# Side-chain chemistry of a minibinder against an eIF-2B alpha domain

A binder at this site had to satisfy the backbone hydrogen-bonding groups of an exposed strand edge while covering an adjacent surface where aromatic rings and glycines lay among polar side chains. The target was the N-terminal domain of initiation factor eIF-2B alpha subunit 1 from *Sulfurihydrogenibium*.

Target sequence: MSIKTHNKINPKFSGEVIELTEGKTATIKLETNEDMLADDKGLIHGGFIFSAADYCAMVTINHPNVVLGSAEVKFIKPLKIGETAFFKSEVLSTEGKKVLVKVDGFKNEDKFFEGTFKCYVLDKHVLEQ

Starting 80-residue minibinder: GGSSDDELLALFMAGEAFNIVNDAYLNSKDPEVKEVASRFMDQFDEAQRNGGTLKFDFRKDMSKKDMRKLAKYRRKRMSQ

Structure prediction before any mutation:
């Protein structure tokens, strides 16, 4: 597994890549921890959920110049401390620089999150000015 | 734009924005940086609590001023 993007990511907060078919699918495993708590009732902050899903989409494309343009996401069920989440991606389409990626999140085999990520693979020439 | 504008663009076009937001949310001691990070994180927290759909457009929903604050934080963080 050769990861070409997001090389400085902390897997404690964004999850660990456990499967990758470059350009097609990926799976991220996110183990919840107390530093992700949104409150004193055990709710995992939705920002960390989104970040793991975004990482899943970015690593699926696995290009050093990939960026997120926009996303539409739905939180179906809350994620709680002590749970482990799995984010699974699928590339839906590629049109030039634009790549559309679906990401679904699962806990205990139940879907708790879904999203569609509109990503772009940028020209390195623009980034090296 | 100048070199600082190009660096800001490169940061966000390279897809590192949410890693920096998460790090700033957790670790920043600068109240202005932490406020920016919290504002972004909190919209997803609200979406989860309400069980709803959130549409996020990175360029529409993050101002250039906010991006500059996060980029400055990232530069300082990376030099440590």
């Amino acid at each position: 597994m050769s990861i070409k993007t997001h090389n400085k990511i902390n897997p404690k907060f964004s999850g660990e890549v456990i499967e990758l078919t470059e350009g097609k699918t990926a799976t991220i495993k996110l183990e919840t921890n107390e530093d992700m708590l949104a409150d004193d009732k055990g709710l995992i902050h939705g920002g960390f959920i989104f970040s793991a899903a975004d990482y899943c989409a970015m690593v699926t494309i696995n290009h050093p110049n990939v960026v997120l343009g926009s996303a539409e996401v739905k939180f179906i069920k809350p994620l709680k401390i002590g749970e482990t989440a799995f984010f699974k991606s699928e590339v839906l389409s590629t049109e030039g620089k634009k790549v559309l990626v679906k990401v679904d999140g699962f806990k205990n085999e139940d879907k708790f999150f879904e999203g569609t990520f509109k990503c772009y693979v940028l020209d390195k020439h623009v980034l090296e000015q | 734009g100048g070199s600082s504008d190009d660096e800001l663009l490169a940061l966000f076009m390279a897809g590192e924005a949410f890693n920096i937001v998460n790090d700033a949310y957790l670790n920043s001691k600068d109240p202005e940086v932490k406020e920016v990070a919290s504002r972004f994180m909190d919209q997803f927290d609200e979406a989860q609590r309400n069980g709803g759909t959130l549409k996020f457009d990175f360029r529409k929903d993050m101002s250039k001023k906010d991006m500059r604050k996060l980029a400055k934080y990232r530069r300082k963080r990376m030099s440590q």

All structures were computed, and binding was inferred from them rather than measured. Initially, binder helices 2 and 3 lay across target H45–S51, and a short binder strand with its flanking loops paired with target G69–F75. A script chose the substitutions, and each variant was compared with its parent, the best design so far. Residues belong to the binder unless marked as the target's.

## F44S + Q48L

In helix 3, F44 covered target G46, G47, F50 and F75, while Q48 hydrogen-bonded to the backbone of target I44 and L79. With F44S + Q48L swapped in, the binder ended up weaker in prediction, and the parent stayed. S44 reached only target G46, and L48 kept nonpolar contacts without the hydrogen bonds. Either loss could have been responsible.

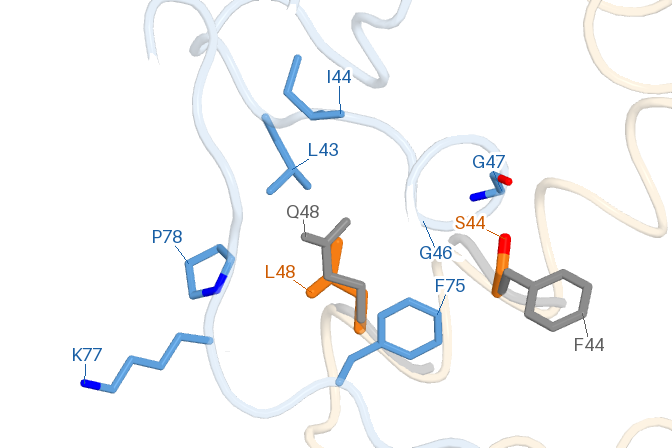
F44S + Q48L near target I44, G46, G47 and F75, with old side chains gray, new ones orange and target residues blue. Dashes in these pictures mark polar contacts in a single prediction; only those that persist from model to model count as bonds in the text.

## G51V + G52I + L54F

Loop residue G51 grazed target F75, while G52 and strand residue L54 paired with the backbones of target F75 and V73, respectively. For this variant, the modelled interface bound worse, and it was discarded. V51 met target I76 and F54 stayed paired, but I52 lost its hydrogen bond. Branched side chains may have restricted a turn that suited glycine.

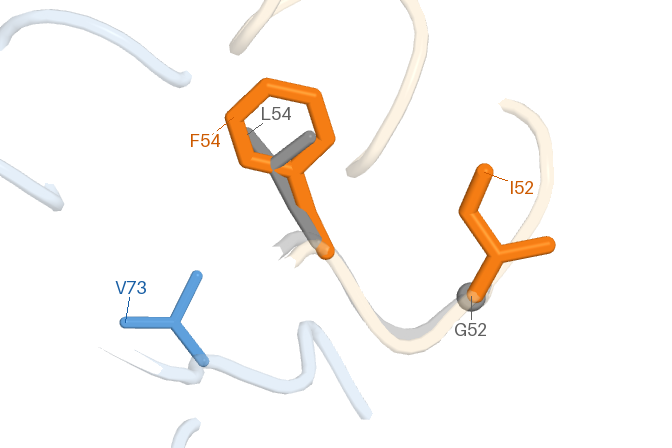
G52I and L54F beside target V73.

## D6S + F18I

D6 in helix 1 had no lasting target contact, and F18 in helix 2 rested against target F50. In the model, the pair appeared to leave binding no better or worse, and it was not kept. S6 remained free and I18 touched target F50 and S51, suggesting that an aliphatic group could replace the ring.

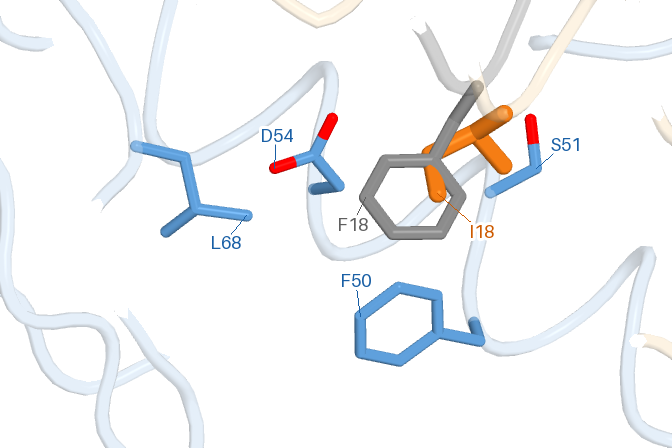
F18I near target F50, S51 and D54.

## D45S + Q48Y

D45 in helix 3 touched target H45, and Q48 lay among target L43, F75 and P78. These substitutions were expected to lower affinity sharply and were dropped. S45 hydrogen-bonded to target H45, and Y48 preserved the bonds to target backbone. However, R49 lost its salt bridge to target D39 and N22 its bond to target S51, perhaps because the larger ring displaced the helices.

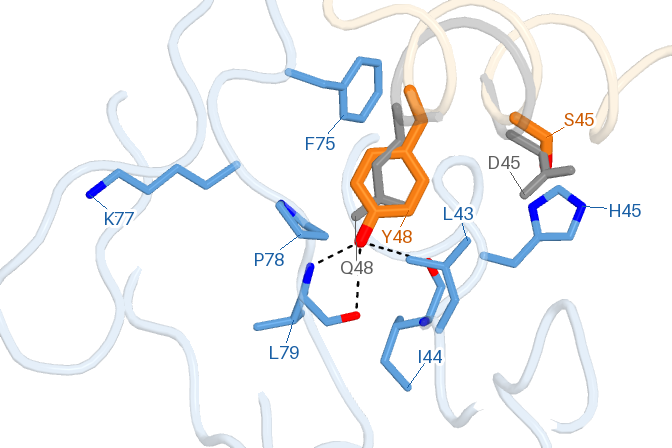
D45S + Q48Y among target L43, H45, F75 and P78.

## A10M + L26Y

A10 in helix 1 lacked a steady partner, whereas L26 in helix 2 contacted target F13 and F48. Placed in the parent, the pair shifted predicted binding unfavorably and was rejected. M10 reached target V126 and L127, but Y26 only brushed target L37. Tyrosine was possibly too large for the aromatic patch.

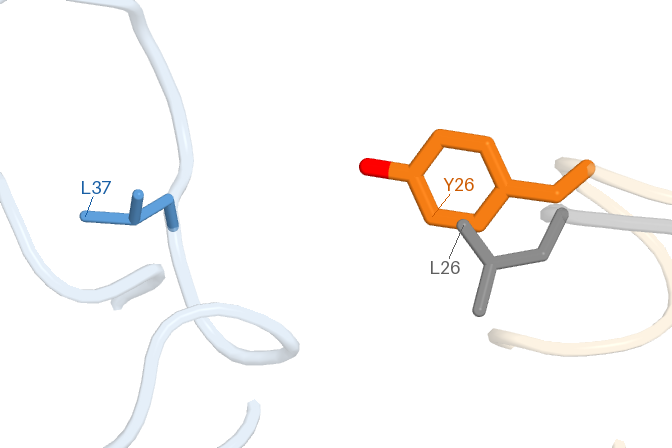
L26Y near target L37, with the old binder laid onto the new pose.

## A10V + Q48I + R49I

A10 was unengaged, Q48 bonded to target backbone, and its helix 3 neighbor R49 formed a salt bridge with target D39. Swapping in all three gave a far weaker predicted binder, which was discarded. No reliable binding geometry emerged, so the removal of polar anchors was only a plausible explanation.

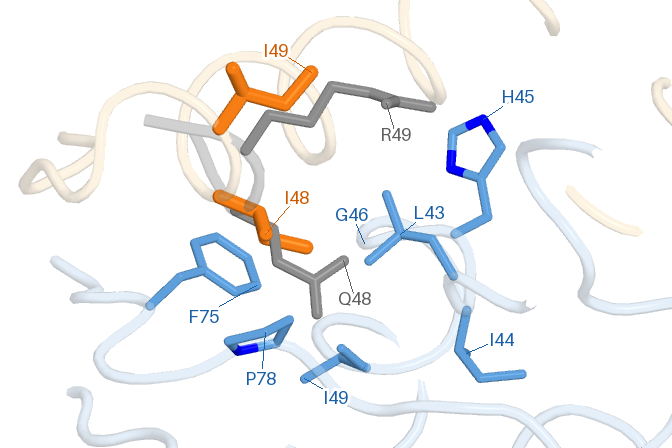
Q48I and R49I with target L43, I44 and F75.

## Y25R + D45N

Y25 in helix 2 lay against target H45 and F48, and D45 shared that histidine. For this variant, the computed interface bound about the same, so the parent remained. R25 made only glancing contact, while N45 gained a hydrogen bond to the backbone of target G46. Gains and losses may have cancelled.

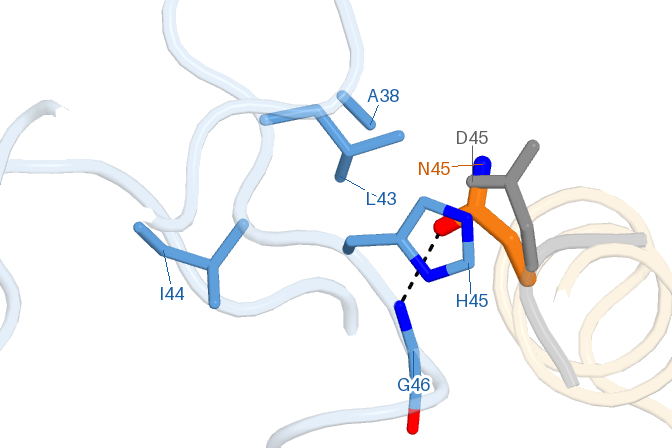
D45N beside target H45 and G46.

## Q48K + D57T

Q48 occupied the niche formed by target L43, F75 and P78, and strand residue D57 touched target S70. In the model, the pair appeared to leave the binder much worse at binding, and it was dropped. The complex was too uncertain to assign contacts, although burying lysine's charge in that niche would probably be costly.

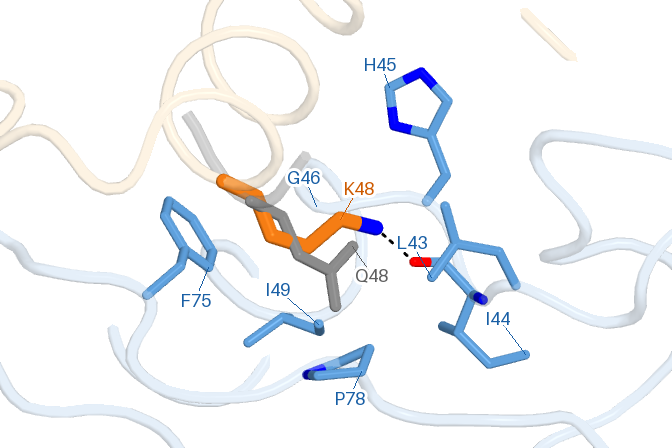
Q48K with target L43, F75 and P78.

## N19Q + L26V

In helix 2, N19 touched target I9, and L26 met target F13 and F48. The substitutions were expected to raise affinity, and this variant became the parent. Q19 hydrogen-bonded to target S14, D54 and the S51 backbone, while V26 retained both aromatic contacts. Glutamine's extra methylene likely brought its amide within reach of these partners, although its contribution was not isolated.

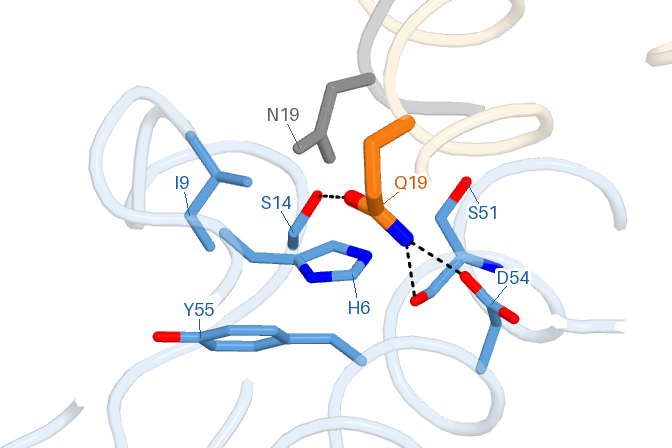
N19Q among target S14, S51 and D54.

## M41H + F58T

M41 in helix 3 covered target G47 and F48, and loop residue F58 paired with the backbone of target G69. Introduced into the parent, the pair moved predicted binding unfavorably and was not retained. H41 added contact with target H45, and T58 bonded to the backbone of target L68 and G69. These gains may not have repaid the burial of polar groups and the contacts lost around helix 1.

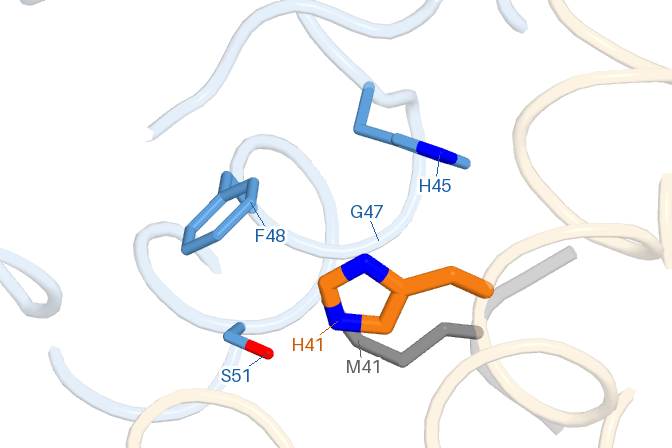
M41H near target H45, G47 and F48.

## A14K + D45L

A14 in helix 1 skimmed target V67 and L68, and D45 adjoined target H45. With both swapped in, the binder ended up stronger in prediction, and they were carried forward. K14 made only marginal contact, whereas L45 spanned target A38 and H45. Replacing a carboxylate with hydrocarbon plausibly eased burial there, but either substitution could have contributed.

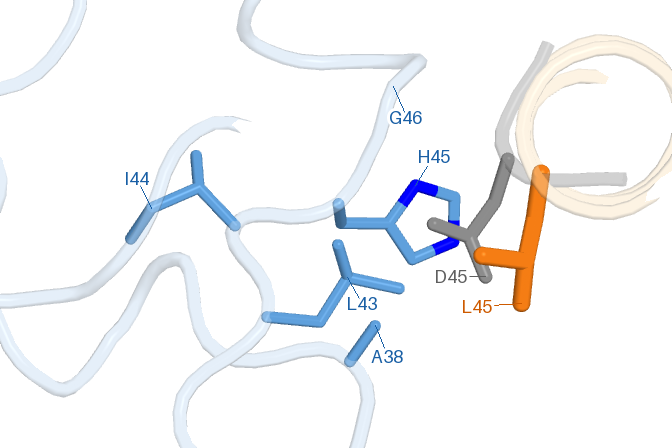
D45L beside target A38 and H45.

## A47L + Y73L

A47 in helix 3 abutted target F75, and Y73 in helix 4 grazed target I9. For this variant, the modelled interface bound far worse, and the parent stayed. L47 still met target F75, L73 had no lasting partner, and contacts shifted around target H6–I9. Crowding was possible, but the contacts did not explain so large a decline.

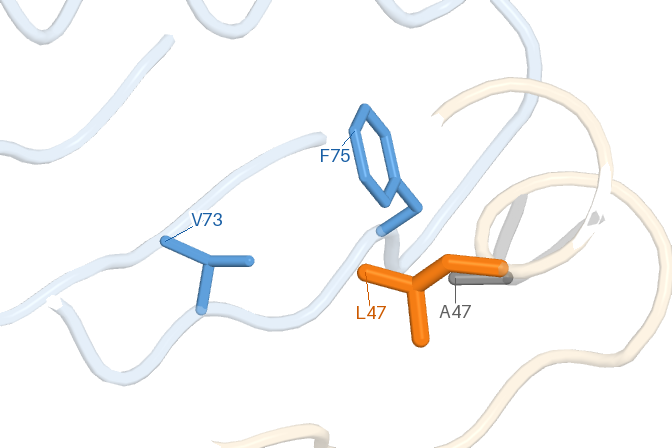
A47L near target V73 and F75.

## E16G + F40Y + R74Y

Loop residue E16 touched target H6 and N7, F40 in helix 3 had no steady partner, and R74 in helix 4 met target I9. In the model, the trio appeared to improve binding and was adopted. G16 largely withdrew, Y40 stayed free, and Y74 still met target I9. Glycine may have let helix 2 settle, since F18 and N22 both gained contact with target G47.

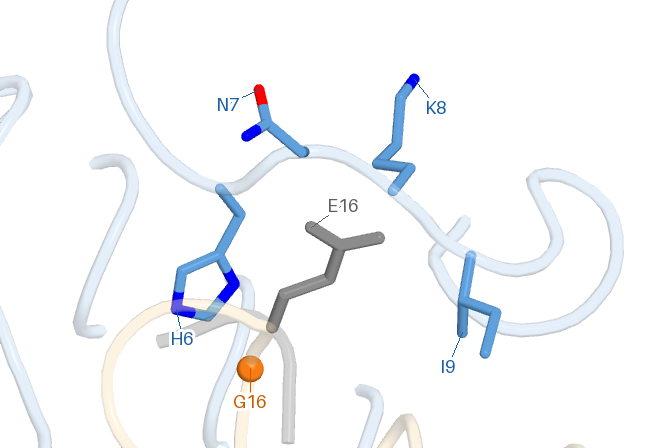
E16G near target H6 and N7.

## D57H + F58L + R77M

D57 touched target S70, F58 met target L68 and G69, and R77 in helix 4 reached target I9. These substitutions were expected to leave affinity roughly intact and were not kept. M77 disengaged, but H57 and L58 preserved their predecessors' contacts, consistent with backbone pairing that tolerated some side-chain variation.

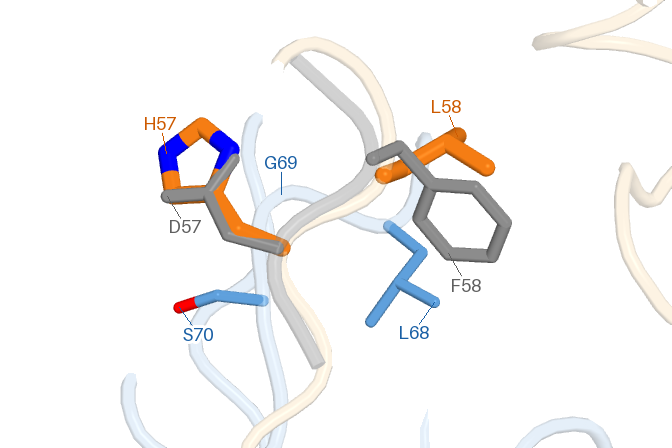
D57H and F58L along target L68, G69 and S70.

## K14G + V26E + R49G

K14 now touched target H125, V26 sat against target F13, D35 and F48, and R49 paired with target D39. Placed in the parent, the trio shifted predicted binding very unfavorably and was discarded. E26 brought negative charge close to target D35, G49 lost the salt bridge, and G14 made little contact. Repulsion, lost attraction and helix destabilization by glycine could all have contributed.

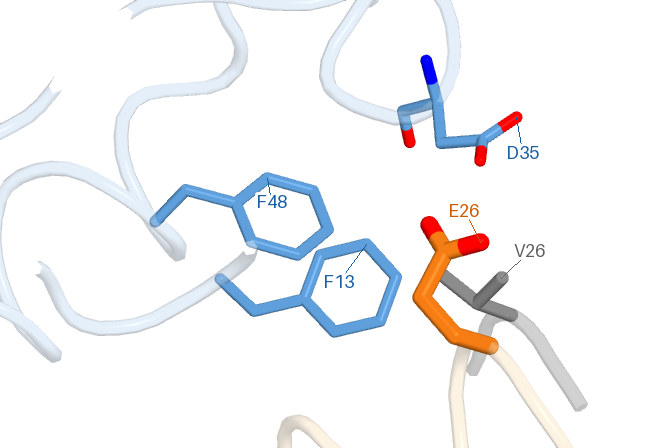
V26E among target F13, D35 and F48.

## E7Q + L9I

Neither E7 nor L9, both in helix 1, contacted the target consistently. Swapping in the pair produced a stronger predicted binder, which became the parent. Q7 reached target L127 while I9 remained unengaged. A neutral amide may have approached that leucine more readily than a carboxylate, although the structural evidence was thin.

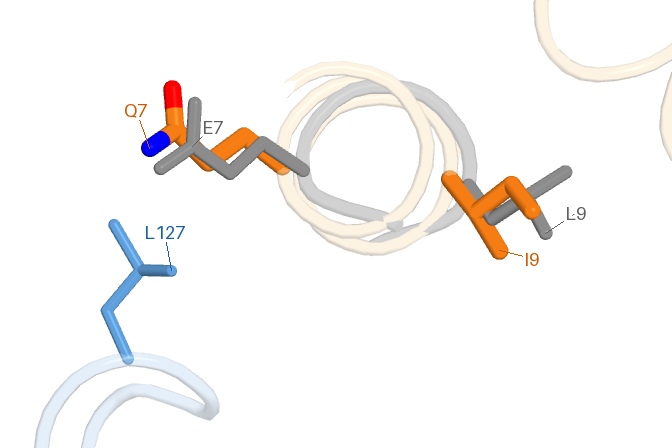
E7Q + L9I with target L127.

## L54F + R77M

L54 paired with the backbone of target V73, and R77 touched target I9. For this variant, the computed interface bound much as before, and the parent was retained. F54 added side-chain contact with target V73, but M77 disengaged and G52 lost its bond to target F75, possibly offsetting the gain.

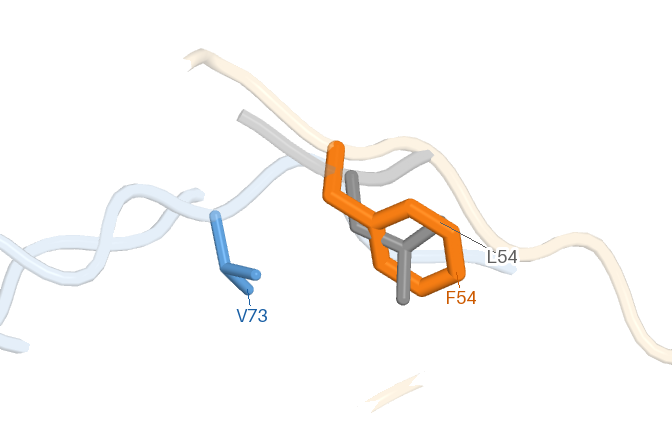
L54F beside target V73.

## What the predictions favored

The best design carried E7Q + L9I + A14K + E16G + N19Q + L26V + F40Y + D45L + R74Y. Its interface was modelled confidently, and it was predicted to bind far better than the starting design.

Final sequence: GGSSDDQLIALFMKGGAFQIVNDAYVNSKDPEVKEVASRYMDQFLEAQRNGGTLKFDFRKDMSKKDMRKLAKYYRKRMSQ

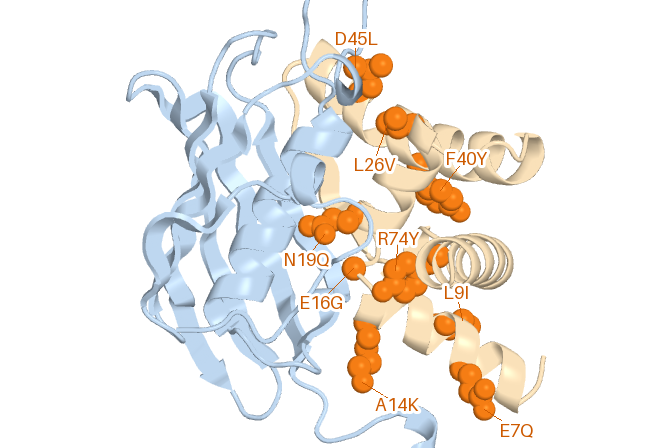
The final complex, with the target pale blue, the binder pale orange and side chains differing from the start as orange spheres.

The predictions favored backbone pairing from G52, L54, F56 and F58 to the target's strand edge, alongside hydrophobic cover from F18, M41 and F44 around target G47. Compact valine suited position 26, against target F13 and F48, and leucine suited position 45, against target A38 and H45. Polar anchors completed the interface: glutamines at 19 and 48 reached target backbone, N22 bonded to target S51, and R49 paired with target D39.

The predictions argued against replacing Q48, since every variant that did so fared worse. They also disfavored variants with tyrosine or glutamate at 26, serine at 44, leucine at 47, branched residues at 51 and 52, or no arginine at 49. Because substitutions always came in groups, these preferences for individual positions remained inferences.